The starting design was a 68-residue minibinder with three strands and a helix, modelled against DNA polymerase zeta subunit 2 from Cecidomyiini gall midges.

Target sequence: MANRPLDKIKLENDLFLEMLEVYINSILYVREVYPAAIFTRRRVYSTAAYISIFPPLSQYLLNILKMAQELKAANKLFQVELIIFEREIDLFGTPDDEEVIERYIFRVEQDENEDKKELDIDLYIIQFEEELRRGLIQLEQTAKNLKRLNTDCCGFRIQLETTESSYVDIVNKENSKSESFPWVVARDKYNENVSTPWQMNPVLQVNPFSLLLLTSKKS

Starting binder: MSESVSARLGEYGMQVKLEKNEEGETVLRHSLWLADPDVEPEEEVSPKELFKAFLELAEEVLEKAEEE

Predicted complex (target, then binder):
């Protein structure tokens, strides 16, 4: 009879990481940021999903998922954003020289009302799987209407958002004074997207998770 | 005013940026990308190495913000 809040939190964390893995891979596949040949087809929730078998990308995604897992377990992850951009190539590929084309925003809504009715976990998982499948279909349909990327100069990055105060606690706890890192001070030249409105395209919504696609209306 | 620091670790480009979000909260944004996505890495960079690098970048950004 006892309610297990830790079991629910662990389930939510596992489902969120699964959504990130499936959708990030699927976005990179559908938008052709990487060639289709580096993906293998896998059946996820009775629908096709694509997973990278290209080691540099696969390791990058594993590292991102690990970071997201740790932040979410500490309840310090606000959102994850996948940003697709076109740029001129430089030595570091810094984001300061990027033209952002699309933004995929993954959010986890905080449940402020703890008195929500206890949900049947099996039913919730079924609903999550159905919404995940529906969102993959929606993604493909939305992508058909998008302008094809310039594959010679397109790229992506993933951005995790935390609070300053929460992160300071992590830094103080883990930092035993590592060796200096080769730093490059980035100049902030970012003011182009302020004047360009974004079109919002919902992709997935299964409480507490959502995925929103932002595309440029007109340049 | 926003502060940011960038670095490269192996095949990864990394940045930490301190800014205010739309709700007015001060947030840290951690960006990671492949500097050259078509090149196989000579040596695998572990999640632990990436975390340590991000912690160092965040410390640098926060120190710069305090010096103002």
């Amino acid at each position: 009879m006892a309610n297990r809040p830790l079991d629910k939190i662990k389930l939510e964390n596992d489902l969120f990481l699964e959504m990130l893995e499936v959708y990030i891979n699927s976005i990179l596949y559908v938008r052709e940021v990487y060639p289709a040949a580096i993906f293998t087809r896998r059946r996820v929730y009775s629908t096709a999903a694509y997973i990278s078998i290209f080691p540099p990308l696969s390791q990058y995604l594993l590292n991102i998922l690990k970071m997201a897992q740790e932040l979410k377990a500490a309840n310090k992850l606000f959102q994850v954003e996948l940003i697709i951009f076109e740029r001129e190539i430089d030595l570091f590929g810094t984001p300061d020289d990027e033209e952002v084309i699309e933004r995929y925003i993954f959010r986890v809504e905080q449940d402020e009302n703890e008195d929500k009715k206890e949900l049947d976990i099996d039913l919730y998982i079924i609903q999550f799987e159905e919404e995940l499948r529906r969102g993959l279909i929606q993604l493909e349909q939305t992508a058909k209407n998008l302008k094809r990327l310039n594959t010679d100069c397109c790229g992506f990055r993933i951005q995790l958002e935390t609070t300053e105060s929460s992160y300071v606690d992590i830094v103080n706890k883990e930092n035993s004074k590592s060796e200096s890192f080769p730093w490059v001070v980035a100049r902030d030249k970012y003011n182009e997207n302020v004047s360009t409105p974004w079109q919002m395209n919902p992709v997935l919504q299964v409480n507490p998770f959502s995925l929103l696609l932002l595309t440029s209306k007109k340049s | 005013m926003s502060e940011s620091v960038s670095a490269r670790l192996g095949e990864y480009g990394m940045q930490v940026k301190l800014e205010k979000n739309e709700e007015g909260e001060t947030v840290l944004r951690h960006s990671l990308w492949l500097a050259d996505p078509d090149v196989e890495p000579e040596e695998e960079v572990s999640p632990k190495e990436l975390f340590k690098a991000f912690l160092e970048l965040a410390e640098e950004v926060l120190e710069k913000a305090e010096e103002e």

The binder's third strand ran alongside a target strand, with binder L28, H30 and L32 making backbone hydrogen bonds to target T162, L160 and I158. The binder's helix lay across target N63, K66 and M67 and continued toward Y167, F181 and W183. All the structures and binding effects described here came from computational prediction, and none from laboratory measurement.

Relative to the starting design, K17Y+L28F+L34V was predicted to weaken the interaction. Binder L28 had rested against target E164 and Y167, and binder L34 against target Y60, while binder K17 only grazed target Y190. The mutant had no reliable placement, so its contacts could not be read. An aromatic ring at position 28 may have crowded the paired strands, although no substitution was tested separately.

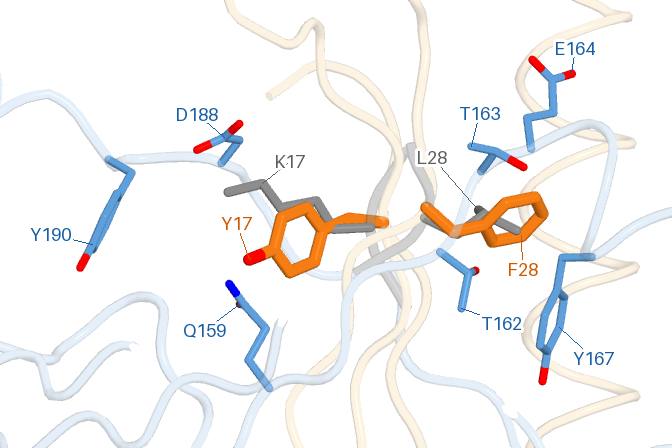
Binder L28F and K17Y, overlaid on the earlier pose near target T162, E164, Y167 and Y190, with old side chains in gray, new ones in orange and target residues in blue. In every panel, a dashed line is a polar contact in that particular model; the discussion ignores those that don't recur across predictions.

With H30Y+P41D, the binder was expected to bind less avidly. Binder H30, in the third strand, had hydrogen-bonded to the backbone of target L160, and the binder's loop residue P41 had touched target P56. The mutant's position was too uncertain to show which change mattered, and the starting design remained the parent sequence.

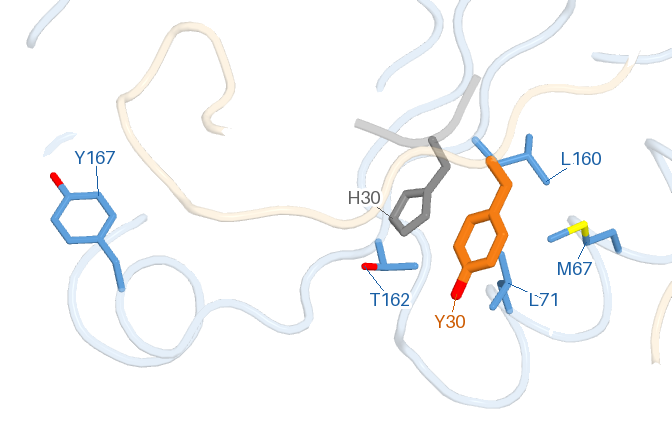
Binder H30Y with target M67, L160, T162 and Y167.

The E3V+L50I mutant looked like an improvement in the prediction and became the parent sequence. Binder position 3, in the first strand, had no consistent target contact before or after. In the helix, I50 lay against target N63 just as L50 had, and binder H30 gained a contact with target T162. Valine suits a strand, and isoleucine may have adjusted the helix's seating, but the contacts did not single out either.

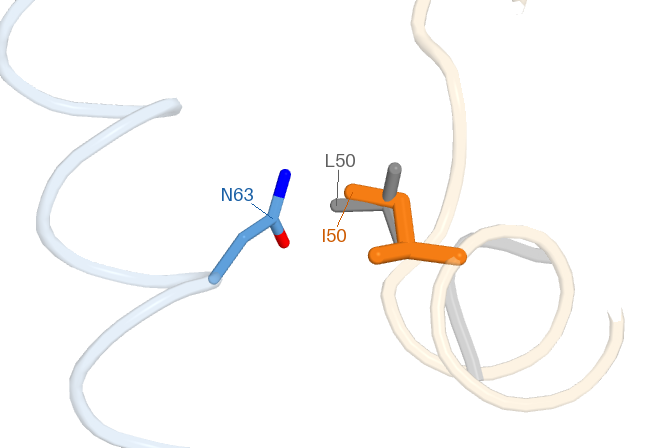
Binder L50I beside target N63.

Given L34I alone, the binder was predicted to bind worse, and the substitution was dropped. At the end of the third strand, binder L34 had leaned on target Y60, whereas I34 met target L57 instead. Binder H30 picked up target M67, but binder T26 lost its packing against target E164. Losing the aromatic partner may have been the cost in this particular sequence.

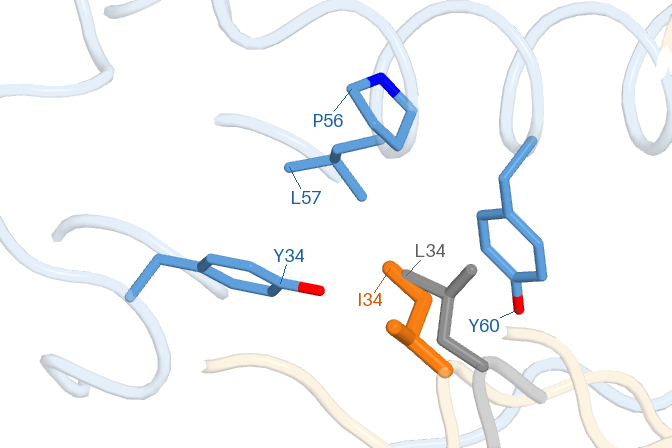
Binder L34I among target Y34, P56, L57 and Y60.

Following S6L+Q15V+L28Y+S31Q, the modelled complex was much less stable. Binder S31 had hydrogen-bonded to target R157 and Q159, binder Q15 had contacted target P95, and binder S6 had brushed target T94 and V184. No dependable pose emerged. Glutamine may have been too long to reproduce the serine's bonds, and this was another unfavorable set with an aromatic replacing binder L28.

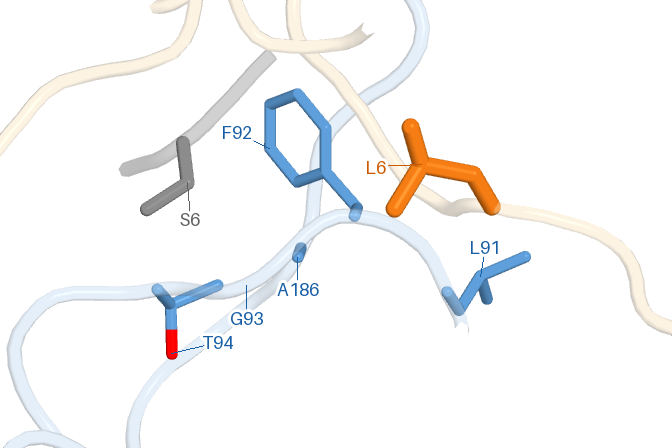
Binder S6L, overlaid on the earlier pose, near target F92, G93, T94 and A186.

Applied to the parent sequence, F51M favored predicted binding and was carried forward. This binder helix position had contacted target M67 and I170 as phenylalanine; as methionine it kept M67 and reached L71. A salt bridge also appeared between binder E23 and target R107. The gain belonged to this one substitution, plausibly because a flexible, unbranched side chain followed the hydrophobic face of the target helix better than a rigid ring.

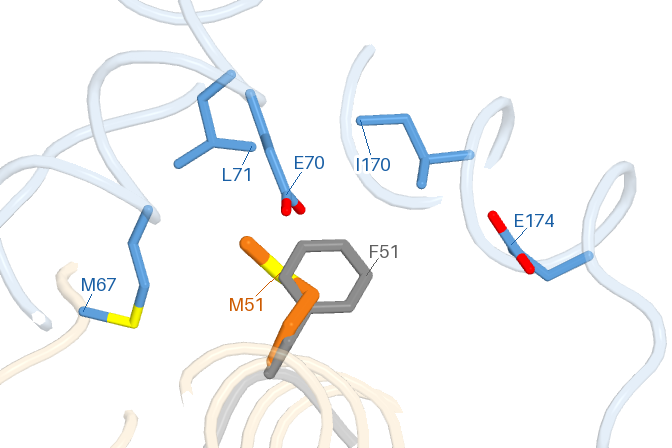
Binder F51M with target M67, E70, L71, I170 and E174.

Compared with the new parent sequence, L34E+A35H+A58M+E67Q made the computed interaction far weaker, and the binder could not be placed with confidence. Of these binder positions, only L34 had held a steady contact, with target Y60. Putting a carboxylate against that largely nonpolar patch was a likely liability, though the other substitutions could have contributed.

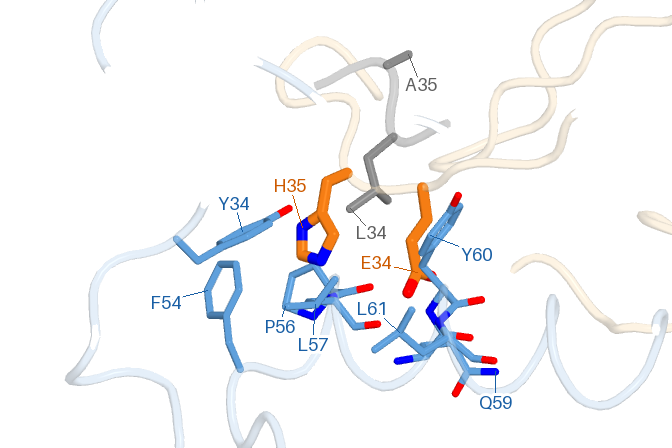
Binder L34E and A35H, overlaid on the earlier pose, near target Y34, P56, L57 and Y60.

With V27I+I50L+L55F+K64E, predicted avidity fell sharply and the pose became uncertain. Binder V27 had lain against target E161. Along the binder helix, I50 had contacted target N63 and M67, L55 had skimmed I170 and E174, and K64 had touched V185. The mutant undid an accepted substitution, added bulk and reversed a charge, and these effects could not be separated.

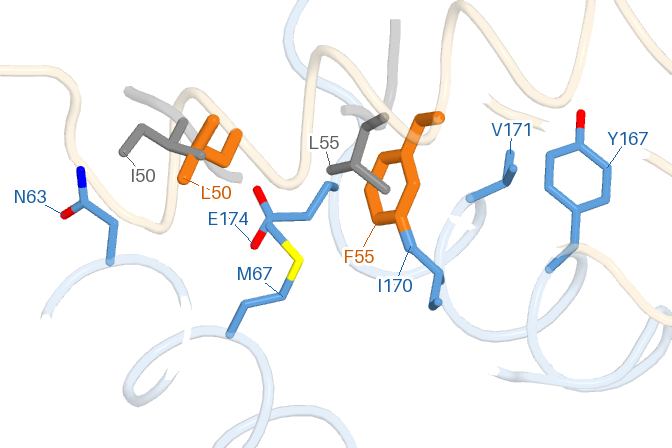
Binder L55F and I50L with target N63, M67, Y167, I170 and E174.

The R8D+V27L+E56D+E60F mutant looked like a large step backward, with no trustworthy predicted arrangement. Binder E56 and E60 had rested on target F181 and W183, respectively, binder V27 on target E161, and binder R8 had only just reached target P182. Glutamate can lay its methylene groups on a ring while keeping its charge in water, which the shorter aspartate does less easily. That was one possible cause among several.

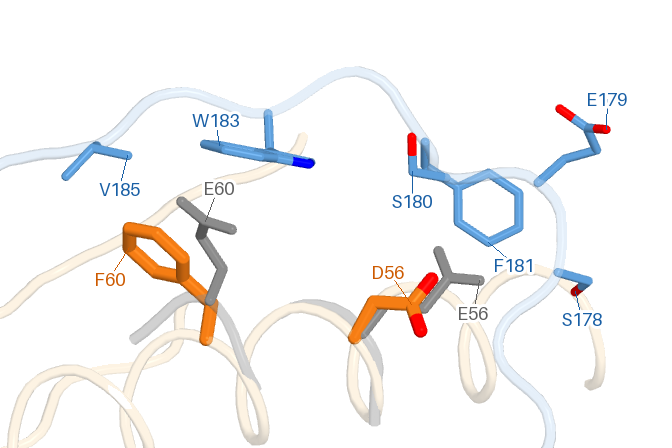
Binder E56D and E60F, overlaid on the earlier pose, beside target F181, W183 and V185.

Given R8K+E44D+K52L+A53S, the binder was expected to bind much worse. Binder K8 now touched target F92, D44 stayed out of steady contact, L52 grazed target E174, and S53 kept the alanine's contact with target F181. Elsewhere, binder H30, A35 and E40 gained contacts with target Y167, F92 and P56, but the bridge to target R107 disappeared and binder I50 lost target M67. The new contacts evidently did not compensate, and the contacts explained the size of the drop poorly.

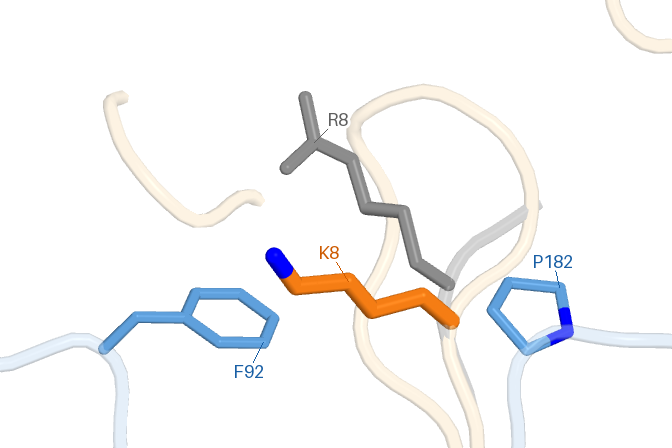
Binder R8K with target F92 and P182.

Following H30Y alone, the modelled complex was about equally stable, and the parent sequence stayed unchanged. Binder Y30 preserved the backbone bond to target L160 and the contact with T162, and added packing against L160. The site therefore seemed to have room for the larger ring without rewarding it.

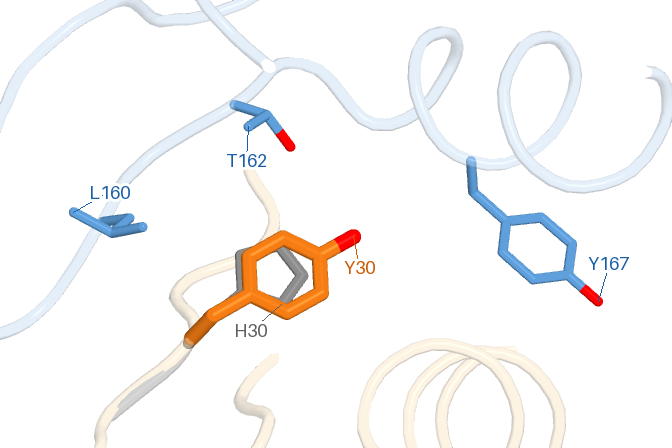
Binder H30Y beside target L160, T162 and Y167.

Applied to the parent sequence, S4N+A7S+Y12R+E23T strongly disfavored predicted binding and left the pose unresolved. Every altered binder residue had been engaged: S4 paired with the backbone of target A186, A7 touched W183, and E23 bridged to R107. Binder Y12, in the second strand, had packed against target Y60 and hydrogen-bonded to N63. Arginine probably could not fill that combined aromatic and polar role, though it was not tested alone.

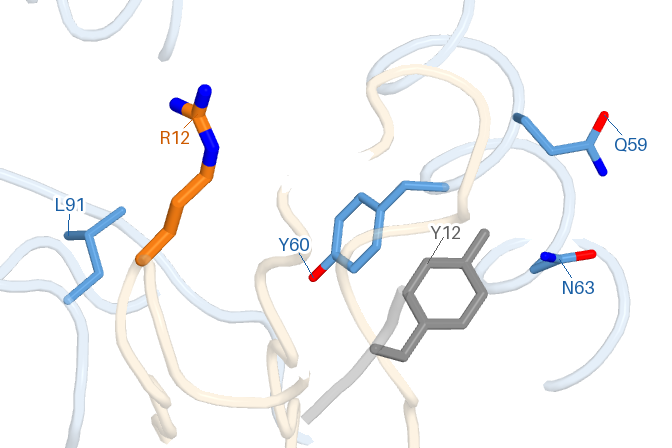
Binder Y12R, overlaid on the earlier pose, near target Q59, Y60, N63 and L91.

Relative to the parent sequence, E11P+H30Y+L34I strengthened the predicted interaction, and all three substitutions were retained. Binder Y30 again lay against target L160 and T162, and this time binder I34 kept target Y60. The binder's loop position 11 made no steady contact as either residue. Proline may have stiffened that loop and helped position the strands, but it was never tried alone. Substitutions that had been neutral or unfavorable singly could thus belong to a better combination.

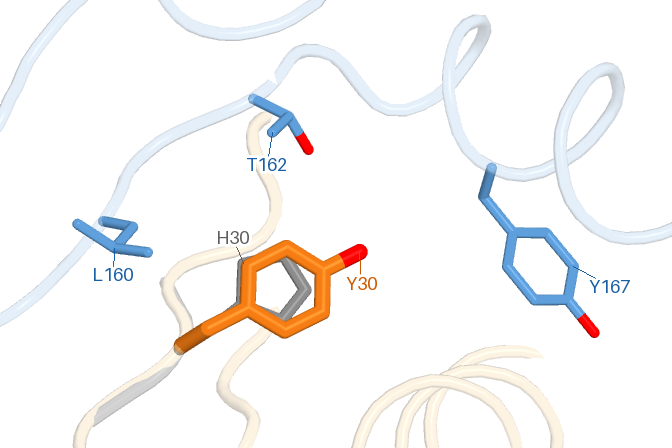
Binder H30Y with target L160, T162 and Y167.

With L32V+M51Y+E59D+L62N, the binder was predicted to bind far less avidly and had no well-defined position. Binder L32 had been central, pairing with target I158, hydrogen-bonding through its backbone to Y60, and packing against Y60 and I64. In the binder helix, M51 had covered target M67 and L71, L62 had contacted E164 and Y167, and E59 had brushed Y167. Shortening one leucine, making another polar and restoring a ring at position 51 could each have spoiled hydrophobic packing.

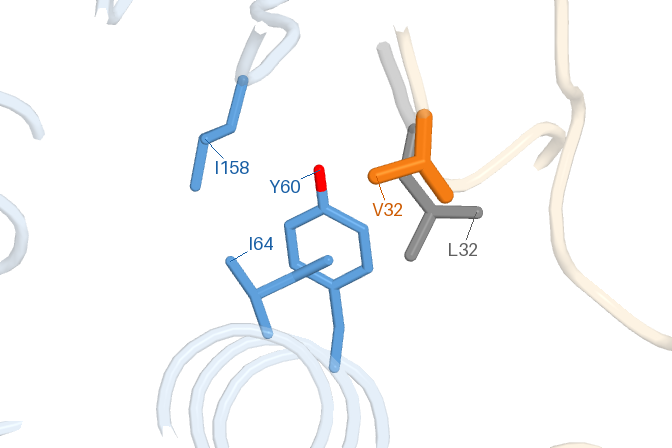
Binder L32V with target Y60, I64 and I158.

The Y12F+R29Q+M51A+E59D mutant looked like a major setback in the prediction, again without a credible pose. Binder F12 lacked the hydroxyl that could bond to target N63, and Q29 lacked the charge behind R29's salt bridge to target E161. Binder A51 was presumably too short to span target M67 and L71, while D59 shortened a side chain at the margin of target Y167. Any of these could have contributed.

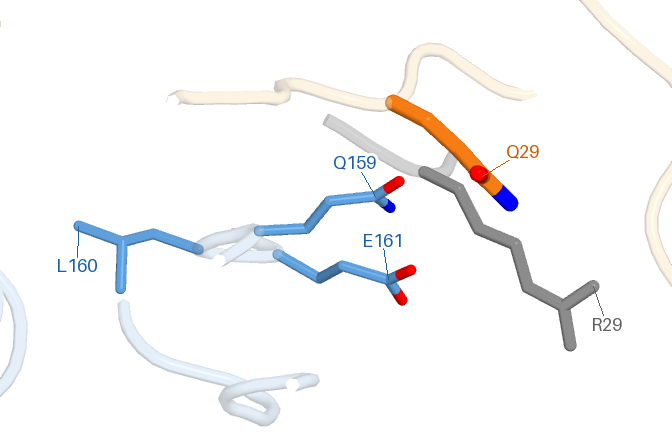
Binder R29Q beside target Q159, L160 and E161.

Given S2V+A58L, the binder was expected to bind much worse, and its pose shifted. Binder S2 had made backbone and additional hydrogen bonds to target D188, whereas V2 held no steady contact. Binder A58 had sat against target Y167, but L58 only skimmed I170 and P182. Binder A7, S31 and M51 also lost their contacts with target W183, R157 and L71. Leucine may have pushed the helix away, valine may have released the first strand, or both.

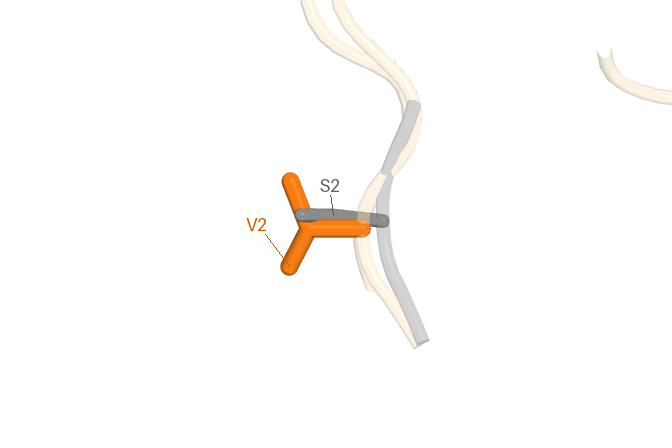
Binder S2V, with the old binder overlaid on the new pose and no target residue near enough to draw.

Following S6T+P41D+P47A+K64L, the modelled complex was more stable, and the substitutions were kept. Binder T6 touched target T94, where S6 had paired with the backbone of V184. Binder position 41 had no steady contact either way. Binder A47 retained target K66 and formed a backbone hydrogen bond to N63, while binder L64 gave up the lysine's contact with target V185 and its bond to R187. Replacing proline at the start of the helix freed a backbone NH, an attractive explanation that this combination could not isolate.

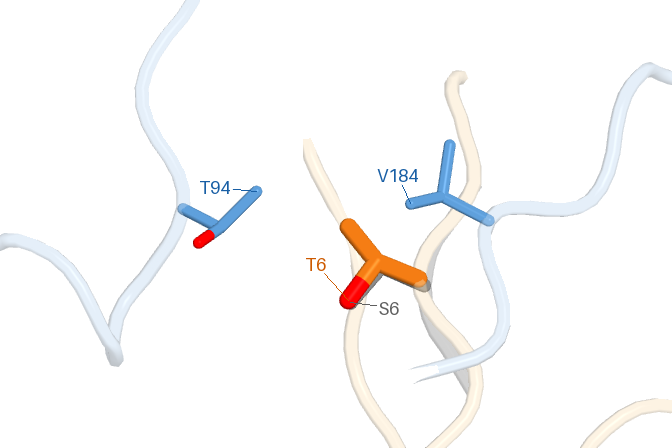
Binder S6T with target T94 and V184.

That mutant was the best design overall, with a confidently modelled interface and far better predicted binding than the start. It carried E3V+S6T+E11P+H30Y+L34I+P41D+P47A+L50I+F51M+K64L.

Final binder: MSVSVTARLGPYGMQVKLEKNEEGETVLRYSLWIADPDVEDEEEVSAKEIMKAFLELAEEVLELAEEE

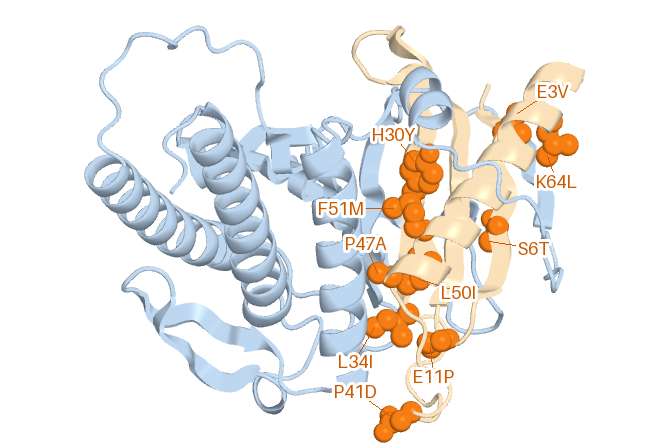
The whole final complex, with the target in pale blue, the binder in pale orange and the side chains that differ from the start as orange spheres.

The predictions favored a binder strand paired with target I158, L160 and T162. Along it, they favored leucine at binder positions 28 and 32, arginine at 29 for target E161, serine at 31 for target R157 and Q159, and an aliphatic residue at 34 that stayed on target Y60. Histidine and tyrosine both served at binder position 30. Target Y60 and N63 were also met by binder Y12, offering a ring and a hydroxyl.

On the binder helix, the clearest preference was methionine at 51, against target M67 and L71. The best design also had alanine at 47 bonding to target N63, isoleucine at 50, a small residue at 58 and leucine at 62 against target Y167, and L57 against target F181 and W183. The predictions argued against aromatics at binder position 28, charge at 34, bulk at 58, and loss of the polar groups at 12 and 29. Those warnings came from combined substitutions, so they were less certain than the preference at 51.